Tuning a minibinder against a PepSY domain protein

The target was a PepSY domain-containing protein from Rhodobacterales, or possibly one domain of it. Its binding site combined a glycine-rich loop bearing hydrophobic side chains, a short alanine-rich stretch and a group of acidic residues.

Target sequence: MSSATLAAGCFAMIIEISSSGGFGGIPAAAMHKRIDVDQQAPSLRQEICEAFEPRDLRQLAARSGNSRGADLMVYRITVTDRQDGPHVYDIREDQLPAEILDLIDQM

The starting binder, 89 residues long: PSDLEVFKIMRKILEENEPPDEKVIRRLLSIADKVKDPDHRLYLKNGLNYHLEVLKMGDKKEREKEKEIIRRDLLRFLKYFIQQMEKAQ

The two are predicted to dock like this:
Amino acid sequence: MSSATLAAGCFAMIIEISSSGGFGGIPAAAMHKRIDVDQQAPSLRQEICEAFEPRDLRQLAARSGNSRGADLMVYRITVTDRQDGPHVYDIREDQLPAEILDLIDQM
Amino acid sequence: PSDLEVFKIMRKILEENEPPDEKVIRRLLSIADKVKDPDHRLYLKNGLNYHLEVLKMGDKKEREKEKEIIRRDLLRFLKYFIQQMEKAQ
Repeated sequence: MSSATLAAGCFAMIIEISSSGGFGGIPAAAMHKRIDVDQQAPSLRQEICEAFEPRDLRQLAARSGNSRGADLMVYRITVTDRQDGPHVYDIREDQLPAEILDLIDQM
Repeated sequence: PSDLEVFKIMRKILEENEPPDEKVIRRLLSIADKVKDPDHRLYLKNGLNYHLEVLKMGDKKEREKEKEIIRRDLLRFLKYFIQQMEKAQ
């Protein structure tokens, strides 16, 4: 077992982030970002890997599904790595930790 | 003025007013009318009009919470599209 293997597992990750809903649900106003984790600075790469862990994203998405707000902003986060197909998490804006929101702005 | 210039002005006003009062919101609505992209203009005007509606809420705690959420969403929109337009230059 090796710590290097865990670090290498994060390097083949693509994160796609889009938004929907908000003021009138206007598609042309949606944000869209595609992040190739391998192309990020090493320190930011580590933060991204820790923040976008699939287990945590699944929990946030589950909490978002229990609440119904008609005009809430929803972030669709799609994580793809080399060994796994895309996994999609729909997370309400008010369920995202500030640290993740800040990372999305940086990326 | 270009949409980029308009967005930068709106971002600055929102950053300086945490949260904006009715006078500031109506000023922002007037500025938003200058946005040329019709979808961006509609999004911004919808958000600013929602802010005006929130000012009428009776529950003070809920009112202050909703004002901050709306301000944050408007700022995130402005920052994102400023970034996108600057990349296109």

The binder faced the site with its third and fourth helices, which lay against target residues including Phe23, Ile26, Ala29 and Met31. Each round made one change to the best design so far, called the baseline. All structures and outcomes here were computed predictions, and real binding may differ.

1. With Y43L, predicted binding came out far weaker than for the baseline. The binder's Tyr43, on helix 3, had rested against target Phe23, Ile26 and Ala29, whereas the leucine variant could not be placed reliably. Leucine is hydrophobic too, but probably lacked the reach and flat face needed to span those residues.

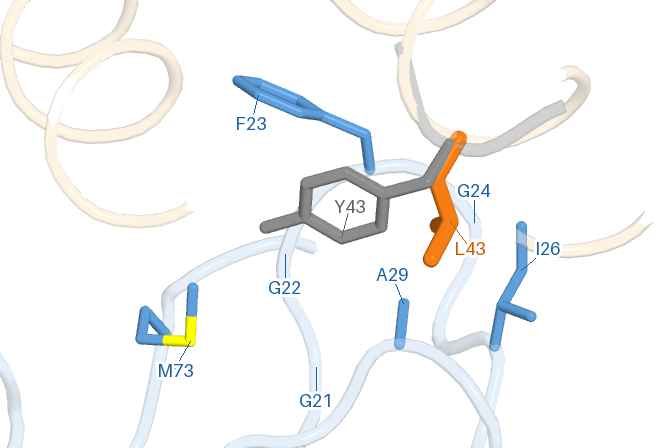
Y43L laid onto the baseline pose near target Phe23, Ile26 and Ala29, with the old side chain gray, the new one orange and target residues blue. Only one of the repeated predictions is pictured each time, with dashes for its possible hydrogen bonds; the text counts only contacts that most of the models share.

2. Carrying F81Y, the binder was expected to underperform the baseline. Phe81, on helix 4, had touched target Ala29, and with tyrosine the binding arrangement became uncertain. The only addition was a hydroxyl, which may have been costly to bury against a nonpolar surface.

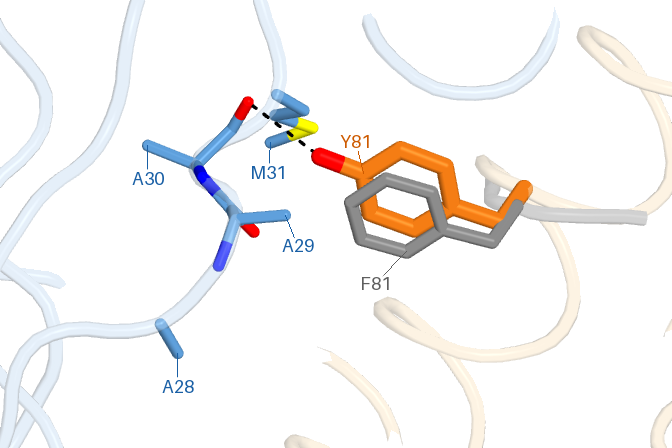
F81Y beside target Ala28, Ala29, Ala30 and Met31.

3. The prediction for F77E was a large loss of affinity. Phe77, a turn earlier on the same helix, had also leaned on target Ala29. No dependable complex emerged with glutamate, plausibly because an alanine methyl group offers nothing to offset a buried charge.

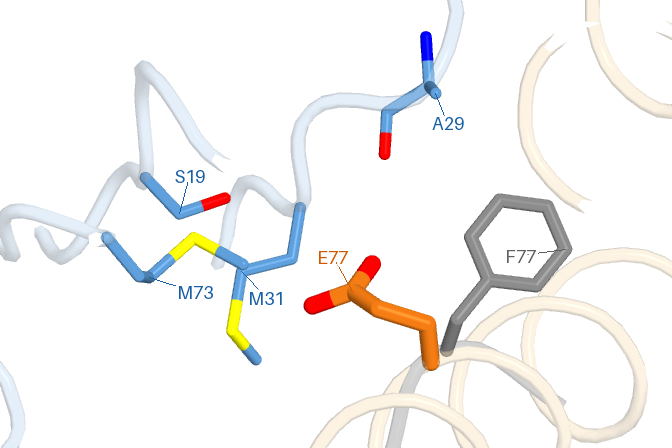
F77E overlaid on the baseline pose, with target Ser19, Ala29, Met31 and Met73.

4. With I69R, modelled binding came out far stronger. Ile69, on helix 4, had made no lasting contact with the target. Arginine reached across to form a salt bridge with target Glu93, hydrogen-bond to the Asp71 backbone and lie against Leu72. A long, positive side chain apparently suited this acidic patch, even though binder Arg76 lost its hydrogen bond to target Tyr75. I69R joined the baseline.

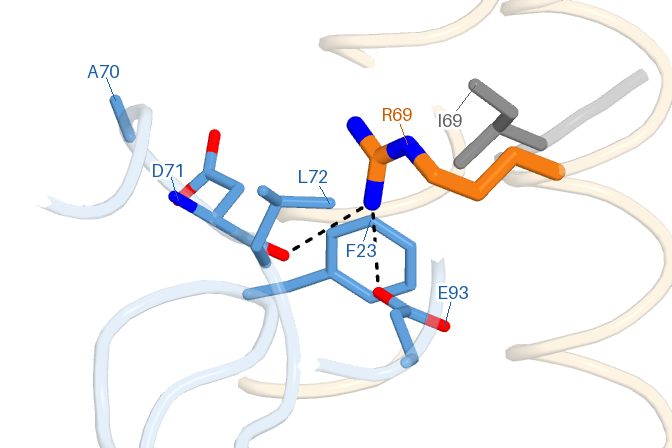
I69R among target Asp71, Leu72 and Glu93.

5. Once G47V was included, the binder was predicted to fall far behind the baseline. Gly47, on helix 3, had only grazed target Phe23. Valine pressed directly on that ring, but binder Tyr43 and Asn46 lost their hold on it. Glycine, having no side chain, seemed to leave the room Phe23 needed to settle among those neighbors.

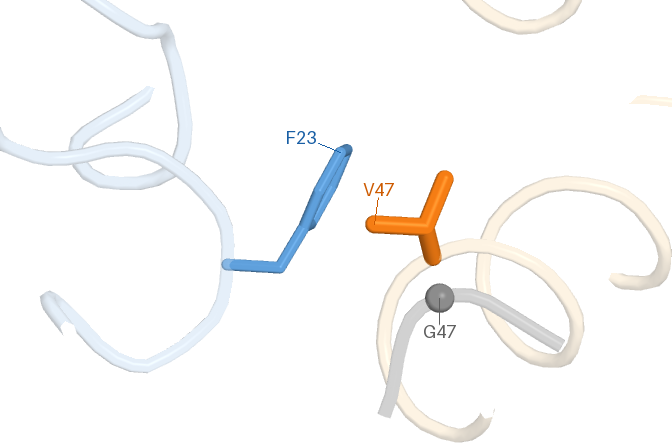
G47V next to target Phe23.

6. F77L was computed to reduce affinity sharply. The contact between binder Phe77 and target Ala29 gave way to a complex too uncertain to interpret. Since uncharged leucine fared badly as well, charge alone was unlikely to explain round 3, and the ring's size or shape probably mattered.

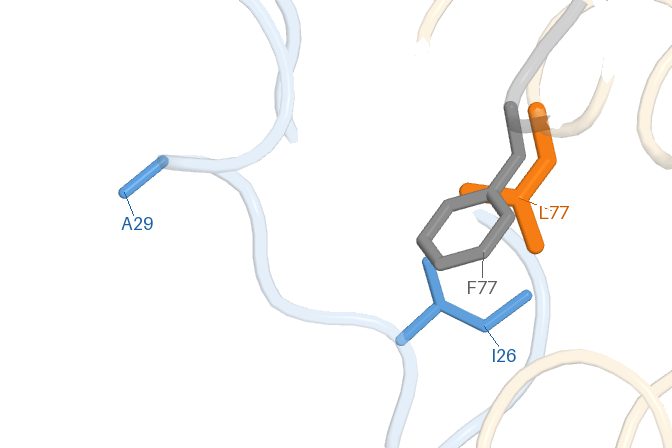
F77L with target Ile26 and Ala29.

7. With H40F, predicted binding came out stronger. At this helix 3 position, histidine and phenylalanine both merely brushed target Ala28, so the contacts did not explain the gain. A more hydrophobic residue may have suited the edge of the interface or the binder's own fold. H40F was carried forward alongside I69R.

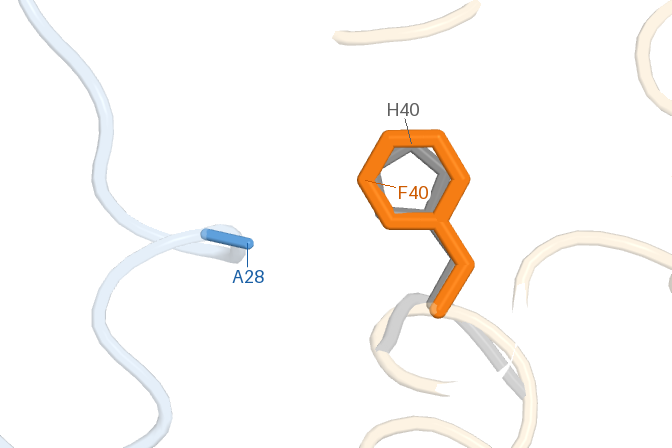
H40F near target Ala28.

8. A binder that included E66Q was expected to trail the baseline by a wide margin. Glu66, on helix 4, had made glancing contact with target Arg68, and glutamine kept no consistent contact. Removing the negative charge may have cost a longer-range attraction, though so faint a contact hardly accounted for the size of the drop.

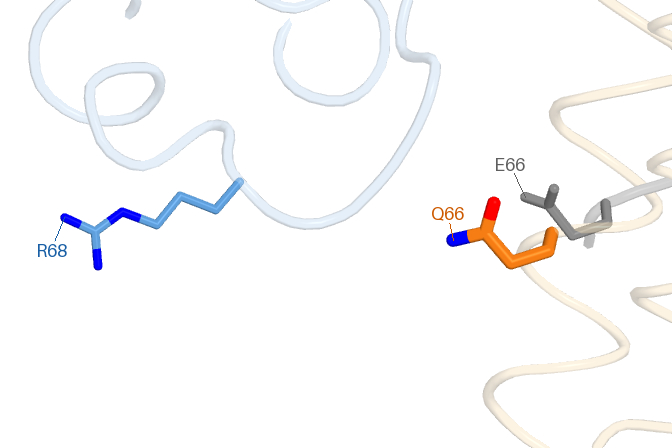
E66Q and target Arg68.

9. Y43F was predicted to leave affinity about unchanged. Phenylalanine kept the tyrosine's contacts with target Phe23, Ile26 and Ala29 while exchanging Gly22 for Met73, and binder Asn46 gained a hydrogen bond to the Phe23 backbone. Together with round 1, this suggested that the ring mattered and the hydroxyl was dispensable. The baseline retained Tyr43.

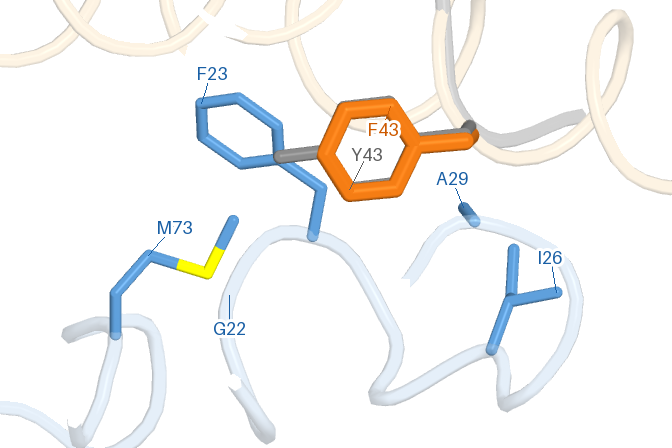
Y43F among target Gly22, Phe23, Ile26, Ala29 and Met73.

10. With D39Y, computed binding came out far weaker. Asp39, near the start of helix 3, had sat against target Ile26 and Ala28, but the tyrosine variant had no trustworthy placement. Those nonpolar neighbors might seem to invite a ring, yet the position appeared to need aspartate's compact shape or its charge.

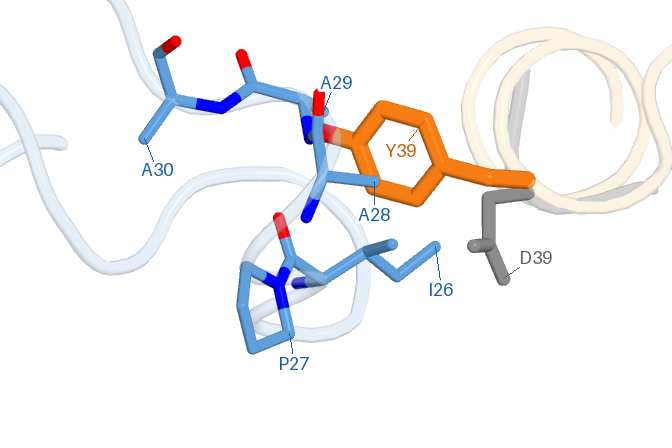
D39Y superimposed on the baseline pose, beside target Ile26, Pro27 and Ala28.

11. With Y50K in place, the binder was expected to outbind the baseline. Tyr50, on helix 3, had only skimmed target Phe23 and Asp71. Lysine settled against Asp71, and binder Asn46 picked up a hydrogen bond to the Phe23 backbone. A flexible, positive side chain was probably a better partner for the target's carboxylate. Y50K entered the baseline with H40F and I69R.

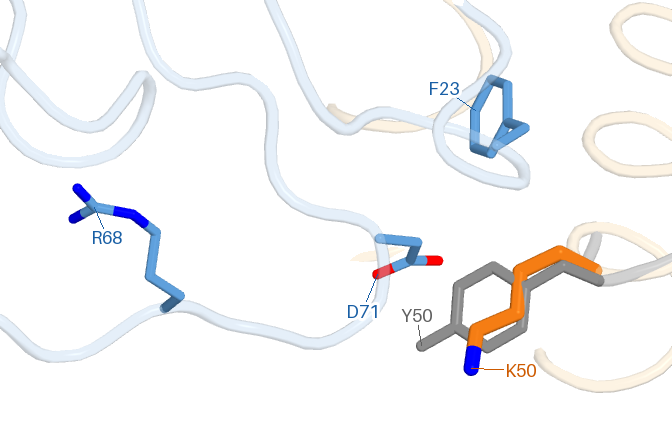
Y50K with target Phe23, Arg68 and Asp71.

12. Y43L, tried on this updated baseline, was modelled as a large loss of affinity. Tyrosine had covered target Gly22, Phe23, Ile26 and Ala29, while leucine reached only Phe23. Among other shifts, target Asp71 traded a salt bridge it had by then formed with binder Arg69 for one with Lys50. The shrunken footprint supported the idea that position 43 needed a broad aromatic side chain.

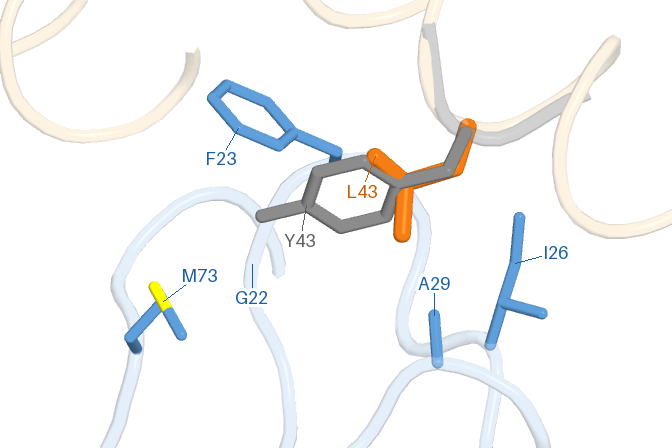
Y43L beside target Gly22, Phe23, Ile26 and Ala29.

13. With R76H, predicted binding came out weaker. Arg76, on helix 4, had lain along target Met31 and Leu101 and formed a salt bridge with Asp105. Histidine kept Met31 and hydrogen-bonded to target Tyr75 and Asp105, but gave up Leu101 and the salt bridge. Binder Arg69 also lost its bridge to target Asp71. Hydrogen bonds from a shorter, mostly neutral residue apparently could not replace arginine's reach and charge.

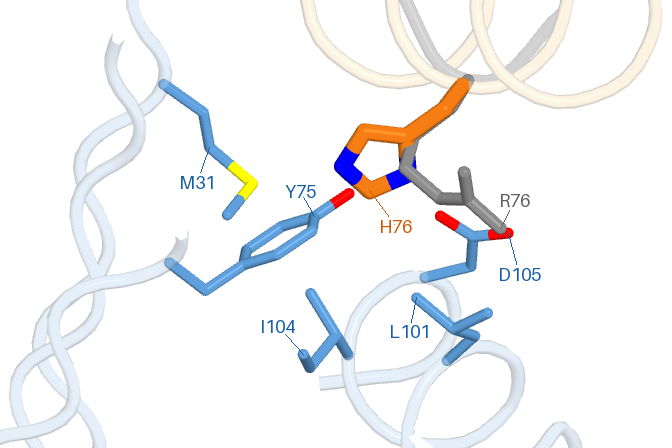
R76H among target Met31, Tyr75, Leu101 and Asp105.

14. Carrying F40L, the binder was predicted to track the baseline closely. Phe40 had lightly touched target Ala28, while leucine rested on Ala29. Given the earlier gain over histidine, hydrophobic character seemed to count for more than a ring here. Phe40 stayed.

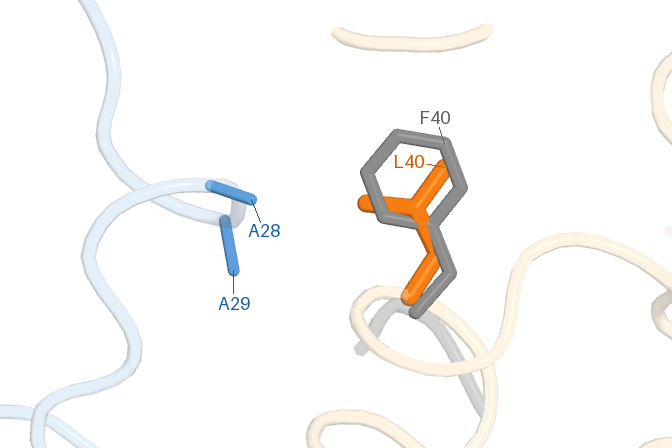
F40L near target Ala28 and Ala29.

15. The forecast for G47V, now alongside Phe40 and Lys50, was a steep drop in affinity. Valine again turned a marginal contact with target Phe23 into a direct one. This time binder Leu74 came away from Phe23, Lys50 moved against it, and Arg69 lost its salt bridge to target Asp71. In both backgrounds, filling the space beside glycine appeared to disturb the surrounding fit.

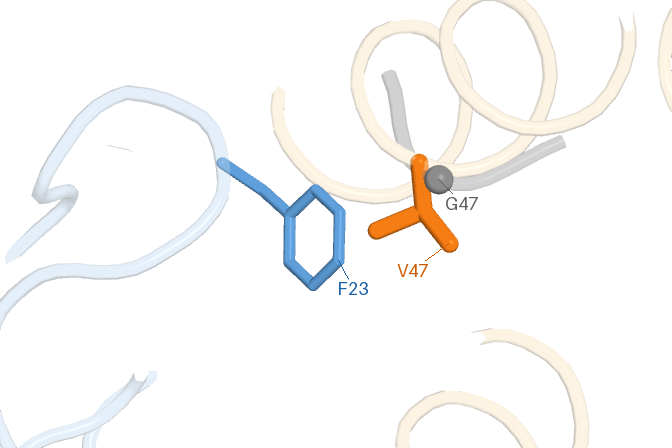
G47V shown with target Phe23.

16. With R69N, modelled binding came out weaker. Arg69 had paired with target Asp71 and Glu93 and lain against Leu72, whereas asparagine held no stable contact. Binder Arg76 took up a salt bridge with Glu93, without making up the difference. Like the original isoleucine, asparagine was presumably too short and lacked the charge for this patch.

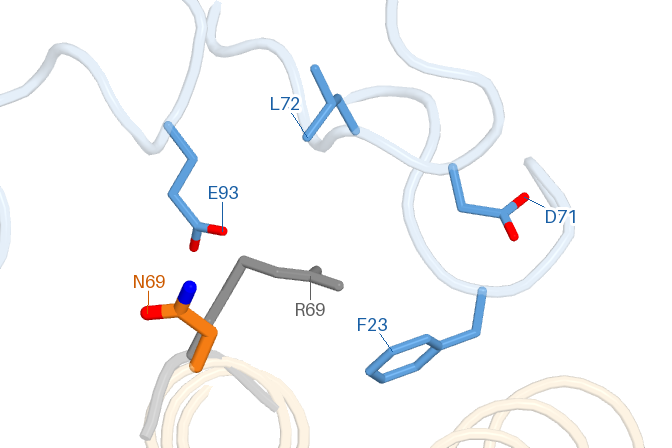
R69N beside target Asp71, Leu72 and Glu93.

17. Once D39I was included, the binder was expected to fall well short of the baseline, with a large loss. Isoleucine kept aspartate's contact with target Ala28 but lost Ile26, and binder Asn46 no longer hydrogen-bonded to the target's Phe23 backbone. As with tyrosine, extra hydrophobic bulk may have fitted poorly, or the start of the helix may have missed a stabilizing negative charge.

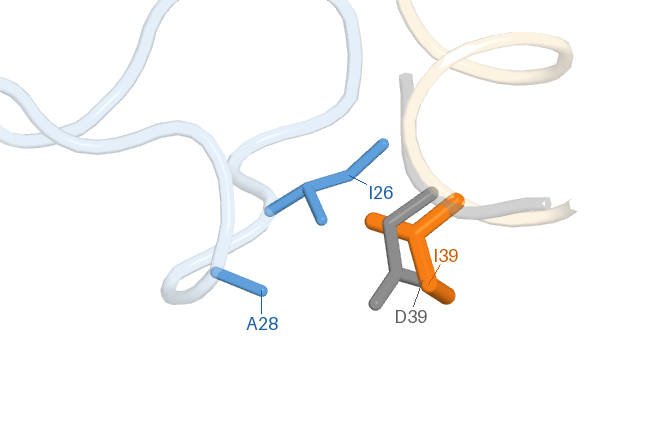
D39I next to target Ile26 and Ala28.

The best design overall was H40F/Y50K/I69R, the baseline since round 11. It was predicted to bind far better than the starting design, and its interface was modelled with confidence.

Final sequence: PSDLEVFKIMRKILEENEPPDEKVIRRLLSIADKVKDPDFRLYLKNGLNKHLEVLKMGDKKEREKEKERIRRDLLRFLKYFIQQMEKAQ

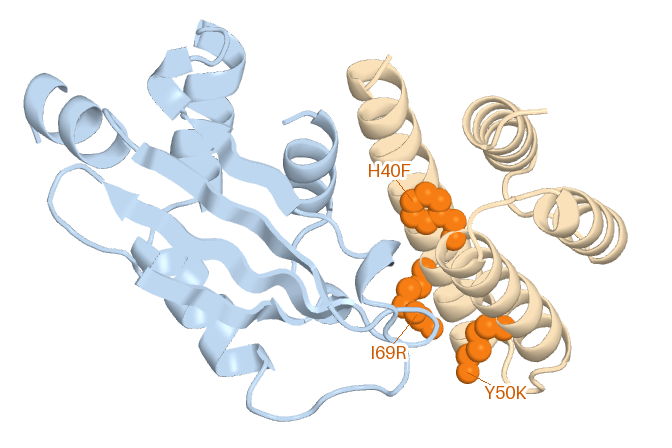
The final complex, with the target pale blue, the binder pale orange and the side chains changed by H40F/Y50K/I69R as orange spheres.

For the target's hydrophobic patch of Phe23, Ile26 and Ala29, the predictions favored aromatic rings on the binder: tyrosine or phenylalanine at 43, and phenylalanine at 77 and 81. They also favored glycine at 47, apparently to leave room for Phe23, and aspartate at 39, while position 40 accepted either phenylalanine or leucine. Binder Leu42, Asn46, Ile70, Arg72, Asp73, Leu74 and Tyr80 contacted the target as well, but were never varied.

For the acidic side of the site, the predictions favored long, positive side chains: binder Lys50 against target Asp71, Arg69 between target Asp71 and Glu93, and Arg76 against target Asp105. Binder Glu66, near the target's Arg68, was best left charged. The changes to avoid were leucine at 43, leucine or glutamate at 77, an added hydroxyl at 81, hydrophobic bulk at 39 or 47, and shorter, neutral replacements for the arginines at 69 and 76.